# Designing a nanobody against a bacterial DUF2442 domain-containing protein

How do you cover a greasy patch that has charges scattered through it? That is the problem posed by this site on a bacterial DUF2442 domain-containing protein. Its strands and a nearby loop present phenylalanine, leucine and isoleucine alongside arginine, lysine and glutamate. Hydrophobic groups benefit from burial, while charged ones need either water or a polar partner.

The target sequence is: MTRVSSPSPVFVKALENYRLFLRFDNQEERIFDVTPYLKDTFFASLANPVIFNTVKTNGLTVEWMGNIDICPDELYENSKPL

The starting binder, a 118-residue nanobody (VHH), is: QVQLVESGGGLVRPGGSLRLSCAASGSTYTIDLFGWYRQAPGKQRELVARINIVDTTNYADSVKGRFTISRDNAKNAVYLQMNSLKPEDTAVYYCNAVIVTRVVDNYWGQGTQVTVSS

Predicted complex (target, then binder):
Amino acid sequence: MTRVSSPSPVFVKALENYRLFLRFDNQEERIFDVTPYLKDTFFASLANPVIFNTVKTNGLTVEWMGNIDICPDELYENSKPL
Amino acid sequence: QVQLVESGGGLVRPGGSLRLSCAASGSTYTIDLFGWYRQAPGKQRELVARINIVDTTNYADSVKGRFTISRDNAKNAVYLQMNSLKPEDTAVYYCNAVIVTRVVDNYWGQGTQVTVSS
């Protein structure tokens, strides 16, 4: 079976309450809630707004300062459409 | 408990203009997506225009070039400037606001009548 990859983010903006606005390469616009991830040690530094606001797309997913990123499938599948 | 209040509807002659306004109260957060929808008698409600939190807009083909959606985040308000109005634009116009957190919350206004008639 050949797996179809998730759409990739082409634009990201940090919103209030640890949310991300995302536009994907399939033209979908979605909101991703980062809050559930903040309890994980790997993501805990994102609770700092200065770090949270460094988010950018890298063409496959989003990444923050400190080499923090989210699995591309999780980013798409756990976001909600607008 | 977000409440949406529309204003600016009325009766106008073909070729005229109206400006609709919708203010969202009861929200401490910026609205993620505003939309204007309309429903004529005997028809399904249809999207007219929408504007998201980064000011990207989309319009129904039937209104492109005549209608302009805009928002004012300080007032948590959305506007629809309607120019070159046609009888086919006659409908009740509804404001829609979307906030996405753990869930998607949709809020609707009660609607404002726009009538384009000689």

Numbering runs sequentially along each chain and follows no antibody scheme. Every structure and binding outcome here is computed, not measured.

In the starting model, all three of the nanobody's binding loops, CDR1, CDR2 and CDR3, reach the target. Each trial makes one change to the binder and compares the result with the baseline, the best design so far.

Trial 1. Q: The binder's Val104, in CDR3, rests against target Lys80. If we swap in p.Val104Thr, does the binder hold on any differently?
A: Yes, it is predicted to hold on better, and this becomes the baseline. Thr104 only grazes Lys80, so the contacts do not explain the gain. Threonine keeps valine's shape but trades a methyl for a hydroxyl, which may suit a partly exposed position.

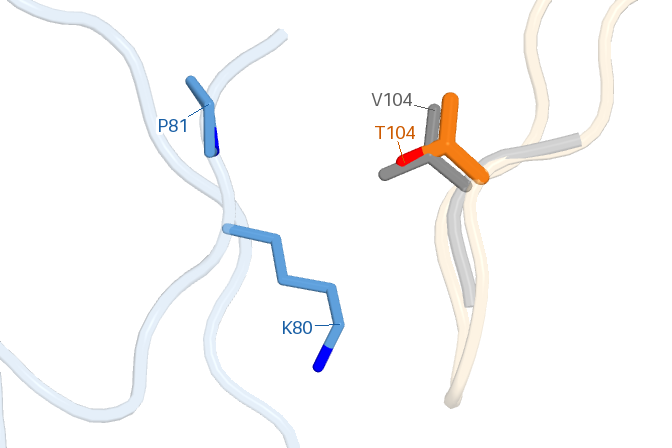
The p.Val104Thr change beside target Lys80 and Pro81, with the old side chain gray, the new one orange and target residues blue. These views use one predicted model apiece and draw its polar contacts as dashes; a bond that most other predictions lack is treated as absent in the text.

Trial 2. Q: In CDR2, the binder's Asn52 lies against target Phe21 and hydrogen-bonds to target Glu29. Is binding preserved with p.Asn52Ile?
A: No, predicted binding is greatly reduced, and the baseline stays. Ile52 still meets Phe21 but cannot make the hydrogen bond, and binder Val54 loses contact with target Phe11 and Phe21. The asparagine's bond probably helps position the whole loop.

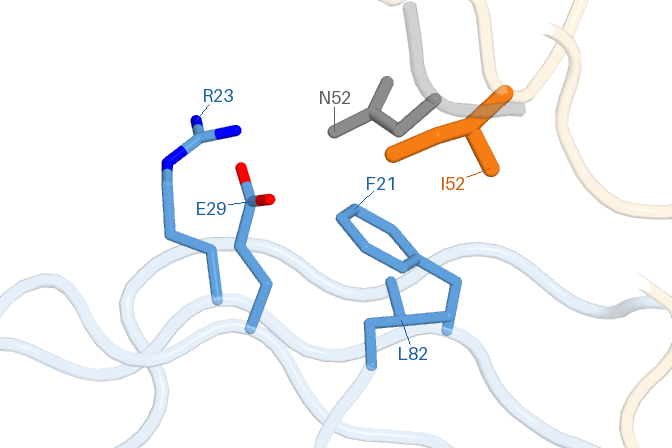
The p.Asn52Ile change with target Phe21, Arg23, Glu29 and Leu82.

Trial 3. Q: The binder's Val100, in CDR3, nestles against target Ile31 and Lys80, with a backbone hydrogen bond to target Arg19. Is p.Val100Glu predicted to bind more strongly?
A: No, it appears to bind far more weakly in the model, so valine stays. Glu100 keeps the same partners, so the contacts alone give no explanation. A likely cost is stripping water from a carboxylate to set it against hydrophobic Ile31.

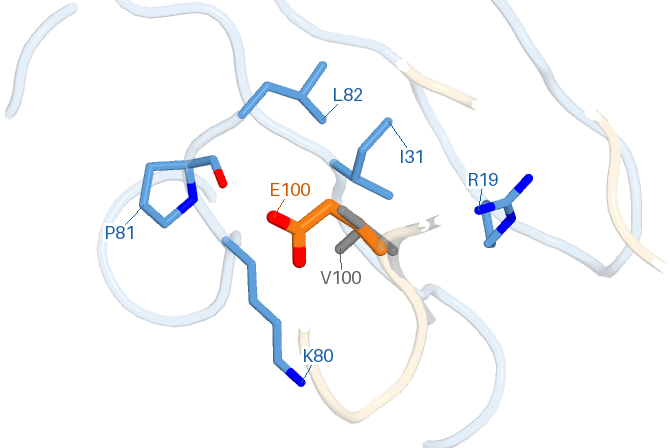
The p.Val100Glu change among target Arg19, Ile31 and Lys80 to Leu82.

Trial 4. Q: The binder's Thr104 makes only glancing contact with target Lys80. Is p.Thr104Asn expected to increase affinity?
A: No, a decrease is expected, and threonine stays. Asn104 also just brushes Lys80. Binder Thr101 gains a backbone hydrogen bond to that lysine, but binder Val54 loses its packing against target Phe11 and Lys13. Polarity alone seems insufficient at 104, where threonine's compact, branched shape may also count.

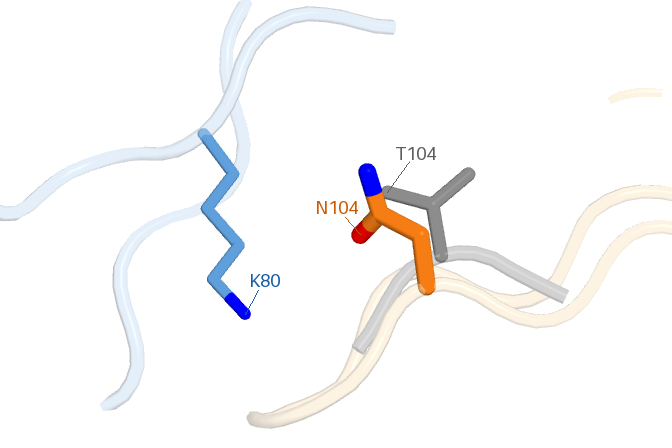
The p.Thr104Asn change beside target Lys80.

Trial 5. Q: The binder's Thr56, in CDR2, hydrogen-bonds to target Arg23. With p.Thr56Gly swapped in, does the binder hold on any differently?
A: Not really. The prediction is about the same, and the baseline stands. Gly56 has no lasting contact with the target, which suggests the bond is dispensable. An exposed hydrogen bond often contributes little because water can replace it.

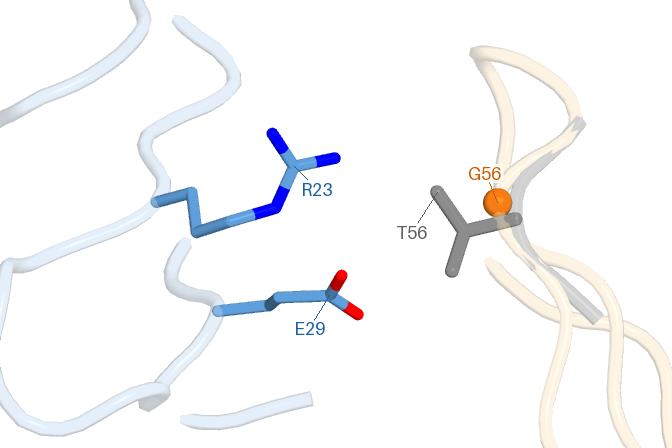
The p.Thr56Gly change near target Arg23 and Glu29.

Trial 6. Q: The binder's Thr28, in CDR1, lightly brushes target Glu16. Is binding preserved with p.Thr28Val?
A: Yes, predicted binding is essentially preserved, though the change is not adopted. Val28 makes no persistent target contact, and binder Val54 slips off target Phe11 at no evident cost. Position 28 is probably too peripheral for its hydroxyl to matter.

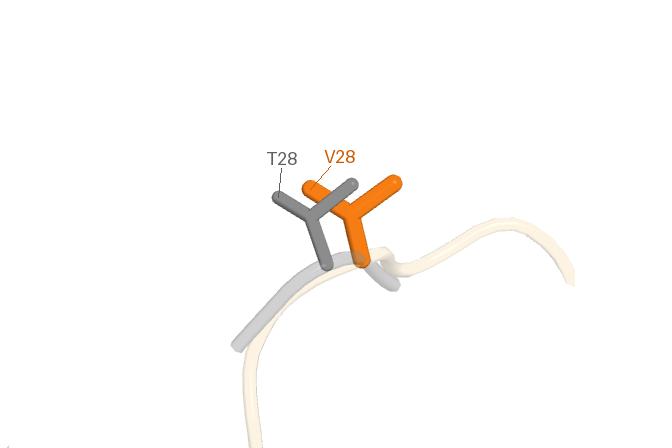
The p.Thr28Val change, with no target residue close enough to draw.

Trial 7. Q: The side chain of binder Val100 sits against target Ile31 and Lys80. Is p.Val100Ser predicted to bind more strongly?
A: No, it is predicted to bind more weakly, and valine remains. Ser100 keeps the backbone bond to target Arg19 and the Ile31 contact, but no longer packs against Lys80. Binder Arg102 also loses its backbone bond to that lysine. Together with the glutamate result, this suggests that position 100 needs some nonpolar bulk.

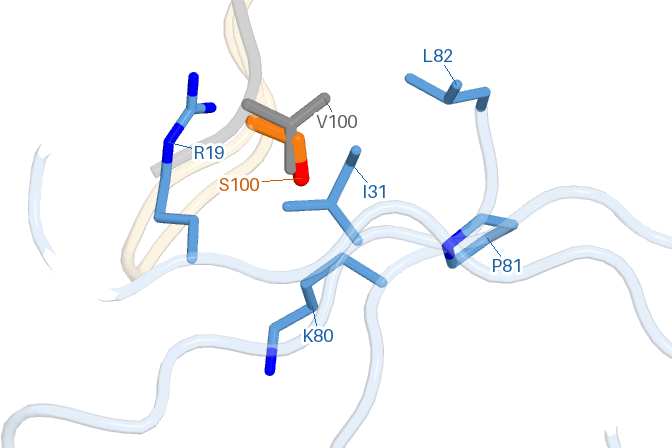
The p.Val100Ser change among target Arg19, Ile31 and Lys80 to Leu82.

Trial 8. Q: The binder's Ile53, in CDR2, leans on target Leu15 and Phe21. Is p.Ile53Met expected to increase affinity?
A: No, a decrease is expected, so the baseline holds. Met53 keeps both contacts and also reaches target Leu82. However, binder Asn52 comes away from Phe21, and binder Val54 from target Lys13. The longer, more flexible side chain may gain its reach at the expense of its neighbors' fit.

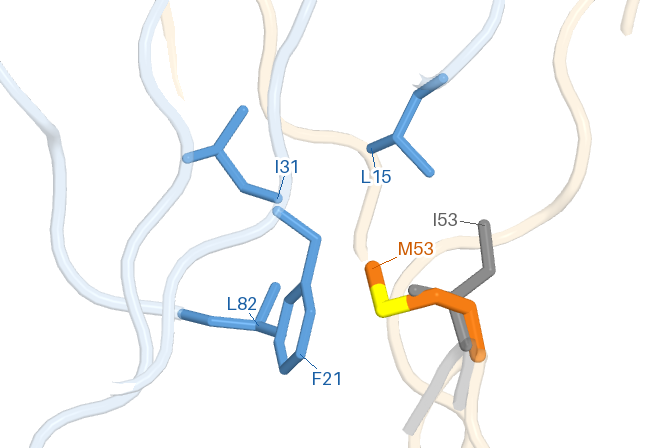
The p.Ile53Met change with target Leu15, Phe21, Ile31 and Leu82.

Trial 9. Q: The binder's Thr104 sits just within reach of target Lys80. If we swap in p.Thr104Ile, does the hold on the target change?
A: Yes, it is predicted to loosen, and threonine is retained. Ile104 packs against Lys80 as the original valine does, while binder Val54 loses touch with target Lys13. Both hydrophobic residues trail threonine, so greasy contact with the lysine seems to offer little from this position.

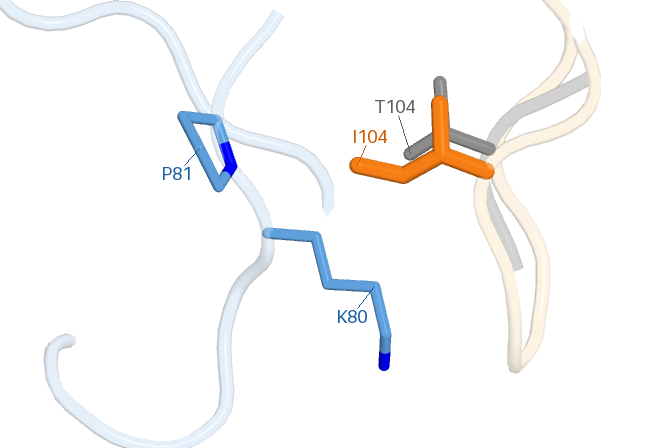
The p.Thr104Ile change beside target Lys80 and Pro81.

Trial 10. Q: The binder's Ile53 covers target Leu15 and Phe21. Is binding preserved with p.Ile53Arg?
A: No, predicted binding is sharply reduced, and the change is dropped. The variant cannot be placed reliably on the target, so its contacts are unknown. A long, charged side chain plausibly suits this hydrophobic patch poorly, especially with the positive charge of target Arg19 nearby.

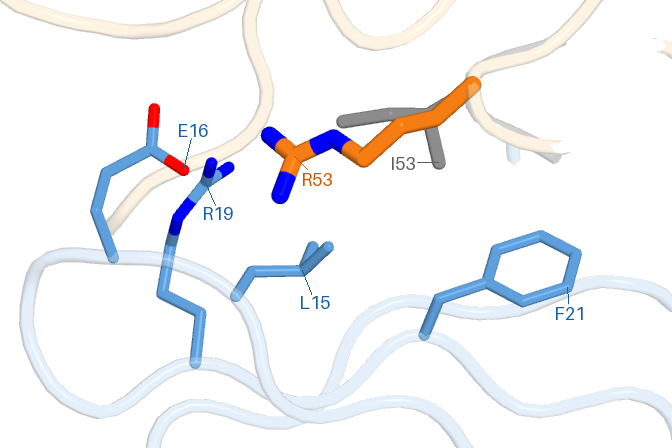
The p.Ile53Arg variant laid onto the baseline's pose, with target Leu15, Glu16, Arg19 and Phe21.

Trial 11. Q: The binder's Asp32, in CDR1, forms a salt bridge with target Arg19. Is p.Asp32Tyr predicted to bind more strongly?
A: Yes, the modelled binding is stronger, and Tyr32 joins Thr104 in the baseline. The tyrosine hydrogen-bonds to Arg19 and lies against target Leu15, Ile31 and Leu82. Binder Thr101 gains a backbone bond to Arg19, and binder Thr104 bonds to the backbone of target Pro81, while binder Arg102 loses its backbone bond to target Lys80. The gain probably comes from covering hydrophobic surface while still giving Arg19 a polar partner.

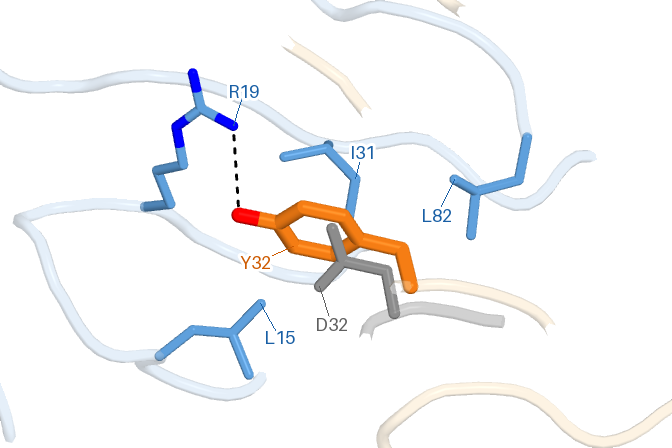
The p.Asp32Tyr change with target Leu15, Arg19, Ile31 and Leu82.

Trial 12. Q: The binder's Tyr32 now touches target Leu15, Ile31 and Leu82 and bonds to target Arg19. Is p.Tyr32Glu expected to increase affinity?
A: No, a large decrease is expected, and tyrosine stays. Glu32 restores the Arg19 salt bridge and reaches Ile31 and Leu82, but not Leu15. Binder Tyr29 and Thr30 pick up contacts with target Arg19 and Glu16, respectively. Meanwhile, the new bonds from binder Thr101 and Thr104 disappear, as does a salt bridge from binder Arg50 to target Glu29. Both acids trail tyrosine, suggesting that the ring's coverage outweighs charge pairing here.

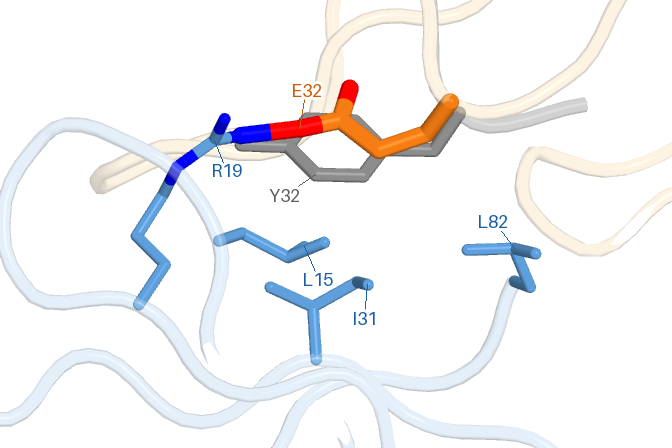
The p.Tyr32Glu change with target Leu15, Arg19, Ile31 and Leu82.

Trial 13. Q: The binder's Val98, in CDR3, rests on target Leu82. If we swap in p.Val98Met, does the binder hold on any differently?
A: Yes, its predicted hold is far weaker, so valine remains. No trustworthy arrangement of the complex emerges, leaving no contacts to explain the loss. One possibility is that the space beside Leu82 fits a short side chain but cannot accommodate methionine.

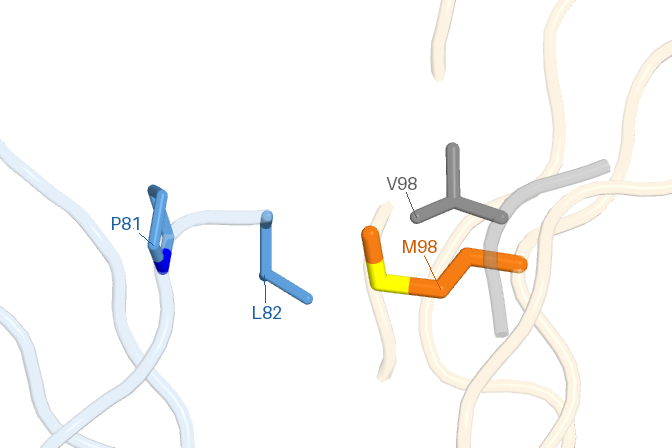
The p.Val98Met change beside target Pro81 and Leu82.

Trial 14. Q: The binder's Asn106, in CDR3, has no consistent contact with the target. Is binding preserved with p.Asn106Asp?
A: Yes, it is essentially preserved in the prediction, and the baseline is unchanged. Asp106 also stays clear of the target, although binder Thr104 gains some packing against target Pro81. The added charge probably remains in water, where it has little effect.

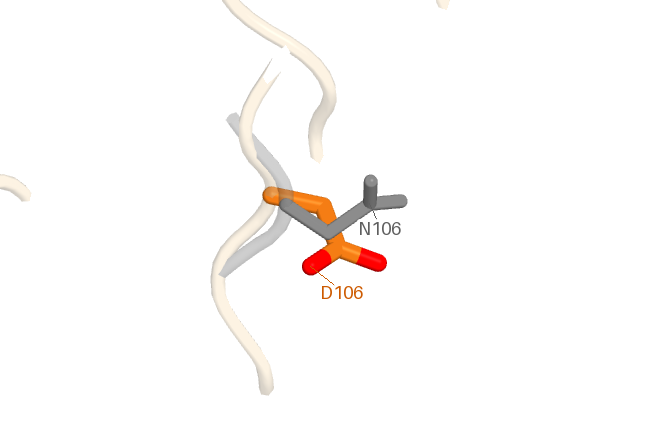
The p.Asn106Asp change, with no target residue near enough to show.

Trial 15. Q: With Tyr32 in place, the binder's Thr104 hydrogen-bonds to the backbone of target Pro81. Is p.Thr104Ile predicted to bind more strongly in this setting?
A: No, computed binding is far weaker, and threonine stays. Ile104 cannot make that bond and only skims target Pro81 and Leu82. Binder Tyr32 and Leu33 both lose Leu82, and binder Val100 loses target Lys80. The same change costs more than in trial 9, probably because the hydroxyl now helps secure the binder against this target loop.

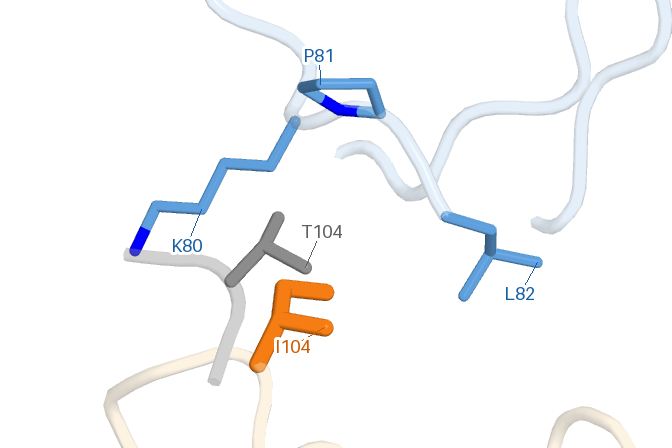
The p.Thr104Ile change with target Lys80, Pro81 and Leu82.

Trial 16. Q: The binder's Leu33, in CDR1, lies against target Leu82. Is p.Leu33Glu expected to increase affinity?
A: No, a decrease is expected, and leucine is kept. Glu33 gives up the Leu82 contact and puts its negative charge near target Glu29, which loses its salt bridge with binder Arg50. Repulsion and lost hydrophobic contact probably both contribute.

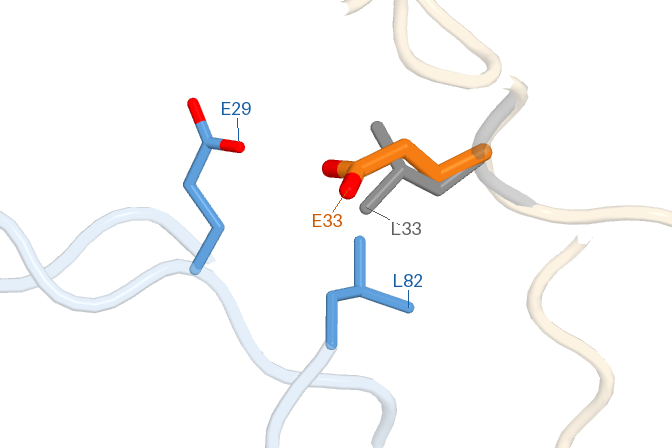
The p.Leu33Glu change near target Glu29 and Leu82.

Trial 17. Q: The binder's Arg102, in CDR3, now only grazes target Lys80. Does swapping in p.Arg102Lys alter the hold on the target?
A: Not really. The predicted hold is much as before, and the baseline stays. Lys102 keeps the positive charge and the same faint contact, so arginine's guanidinium group seems to have no special role.

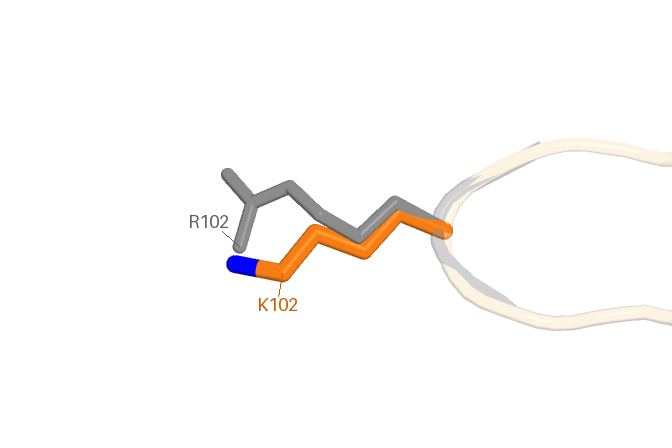
The p.Arg102Lys change, with no target residue close enough to draw.

Trial 18. Q: The binder's Arg102 has marginal contact with target Lys80. Is binding preserved when p.Arg102Gly removes the side chain altogether?
A: Yes, predicted binding is essentially preserved, and the baseline again stays. Gly102 still brushes Lys80. With lysine and glycine both tolerated, neither length nor charge appears important at this position.

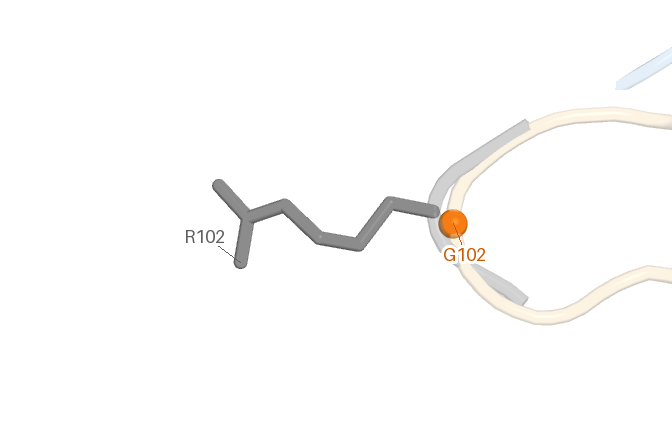
The p.Arg102Gly change, with no target residue near enough to show.

The best design overall comes from trial 11 and carries p.Asp32Tyr and p.Val104Thr. It is predicted to bind far better than the starting nanobody, and its interface is modelled with confidence.

Its sequence is: QVQLVESGGGLVRPGGSLRLSCAASGSTYTIYLFGWYRQAPGKQRELVARINIVDTTNYADSVKGRFTISRDNAKNAVYLQMNSLKPEDTAVYYCNAVIVTRVTDNYWGQGTQVTVSS

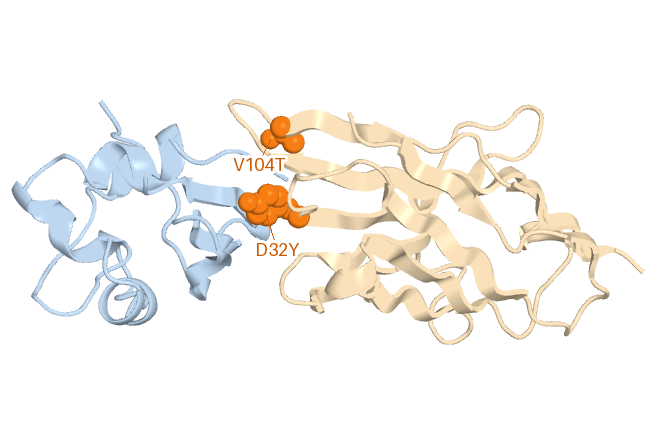
The final complex, with the target pale blue, the binder pale orange and the changed side chains, Tyr32 and Thr104, as orange spheres.

So what does this target want from a binder? The predictions favor covering its hydrophobic surface while giving the nearby polar groups a partner. Tyrosine at binder position 32 does both, spanning target Leu15, Ile31 and Leu82 and bonding to target Arg19. Around it, the favored side chains are branched and nonpolar: Leu33 and Val98 on target Leu82, Ile53 on target Leu15 and Phe21, and Val100 on target Ile31 and Lys80. Binder Val54 extends the coverage to target Phe11, Lys13 and Phe21, though no trial tests it directly.

For polar contacts, the predictions favor binder Asn52 facing target Glu29 and the small, hydroxyl-bearing Thr104 facing the backbone of target Pro81. The model also pairs binder Arg50 with Glu29, and the backbone of binder Val100 and Thr101 with Arg19. Binder positions 28, 56, 102 and 106 tolerate the changes tried without any clear gain.

The predictions argue against acids at binder positions 32, 33 and 100, serine at 100, longer side chains at 53 and 98, purely hydrophobic ones at 52 and 104, and asparagine at 104. On this surface, a new contact or charge pair is worth judging by what happens to the fit of the residues around it.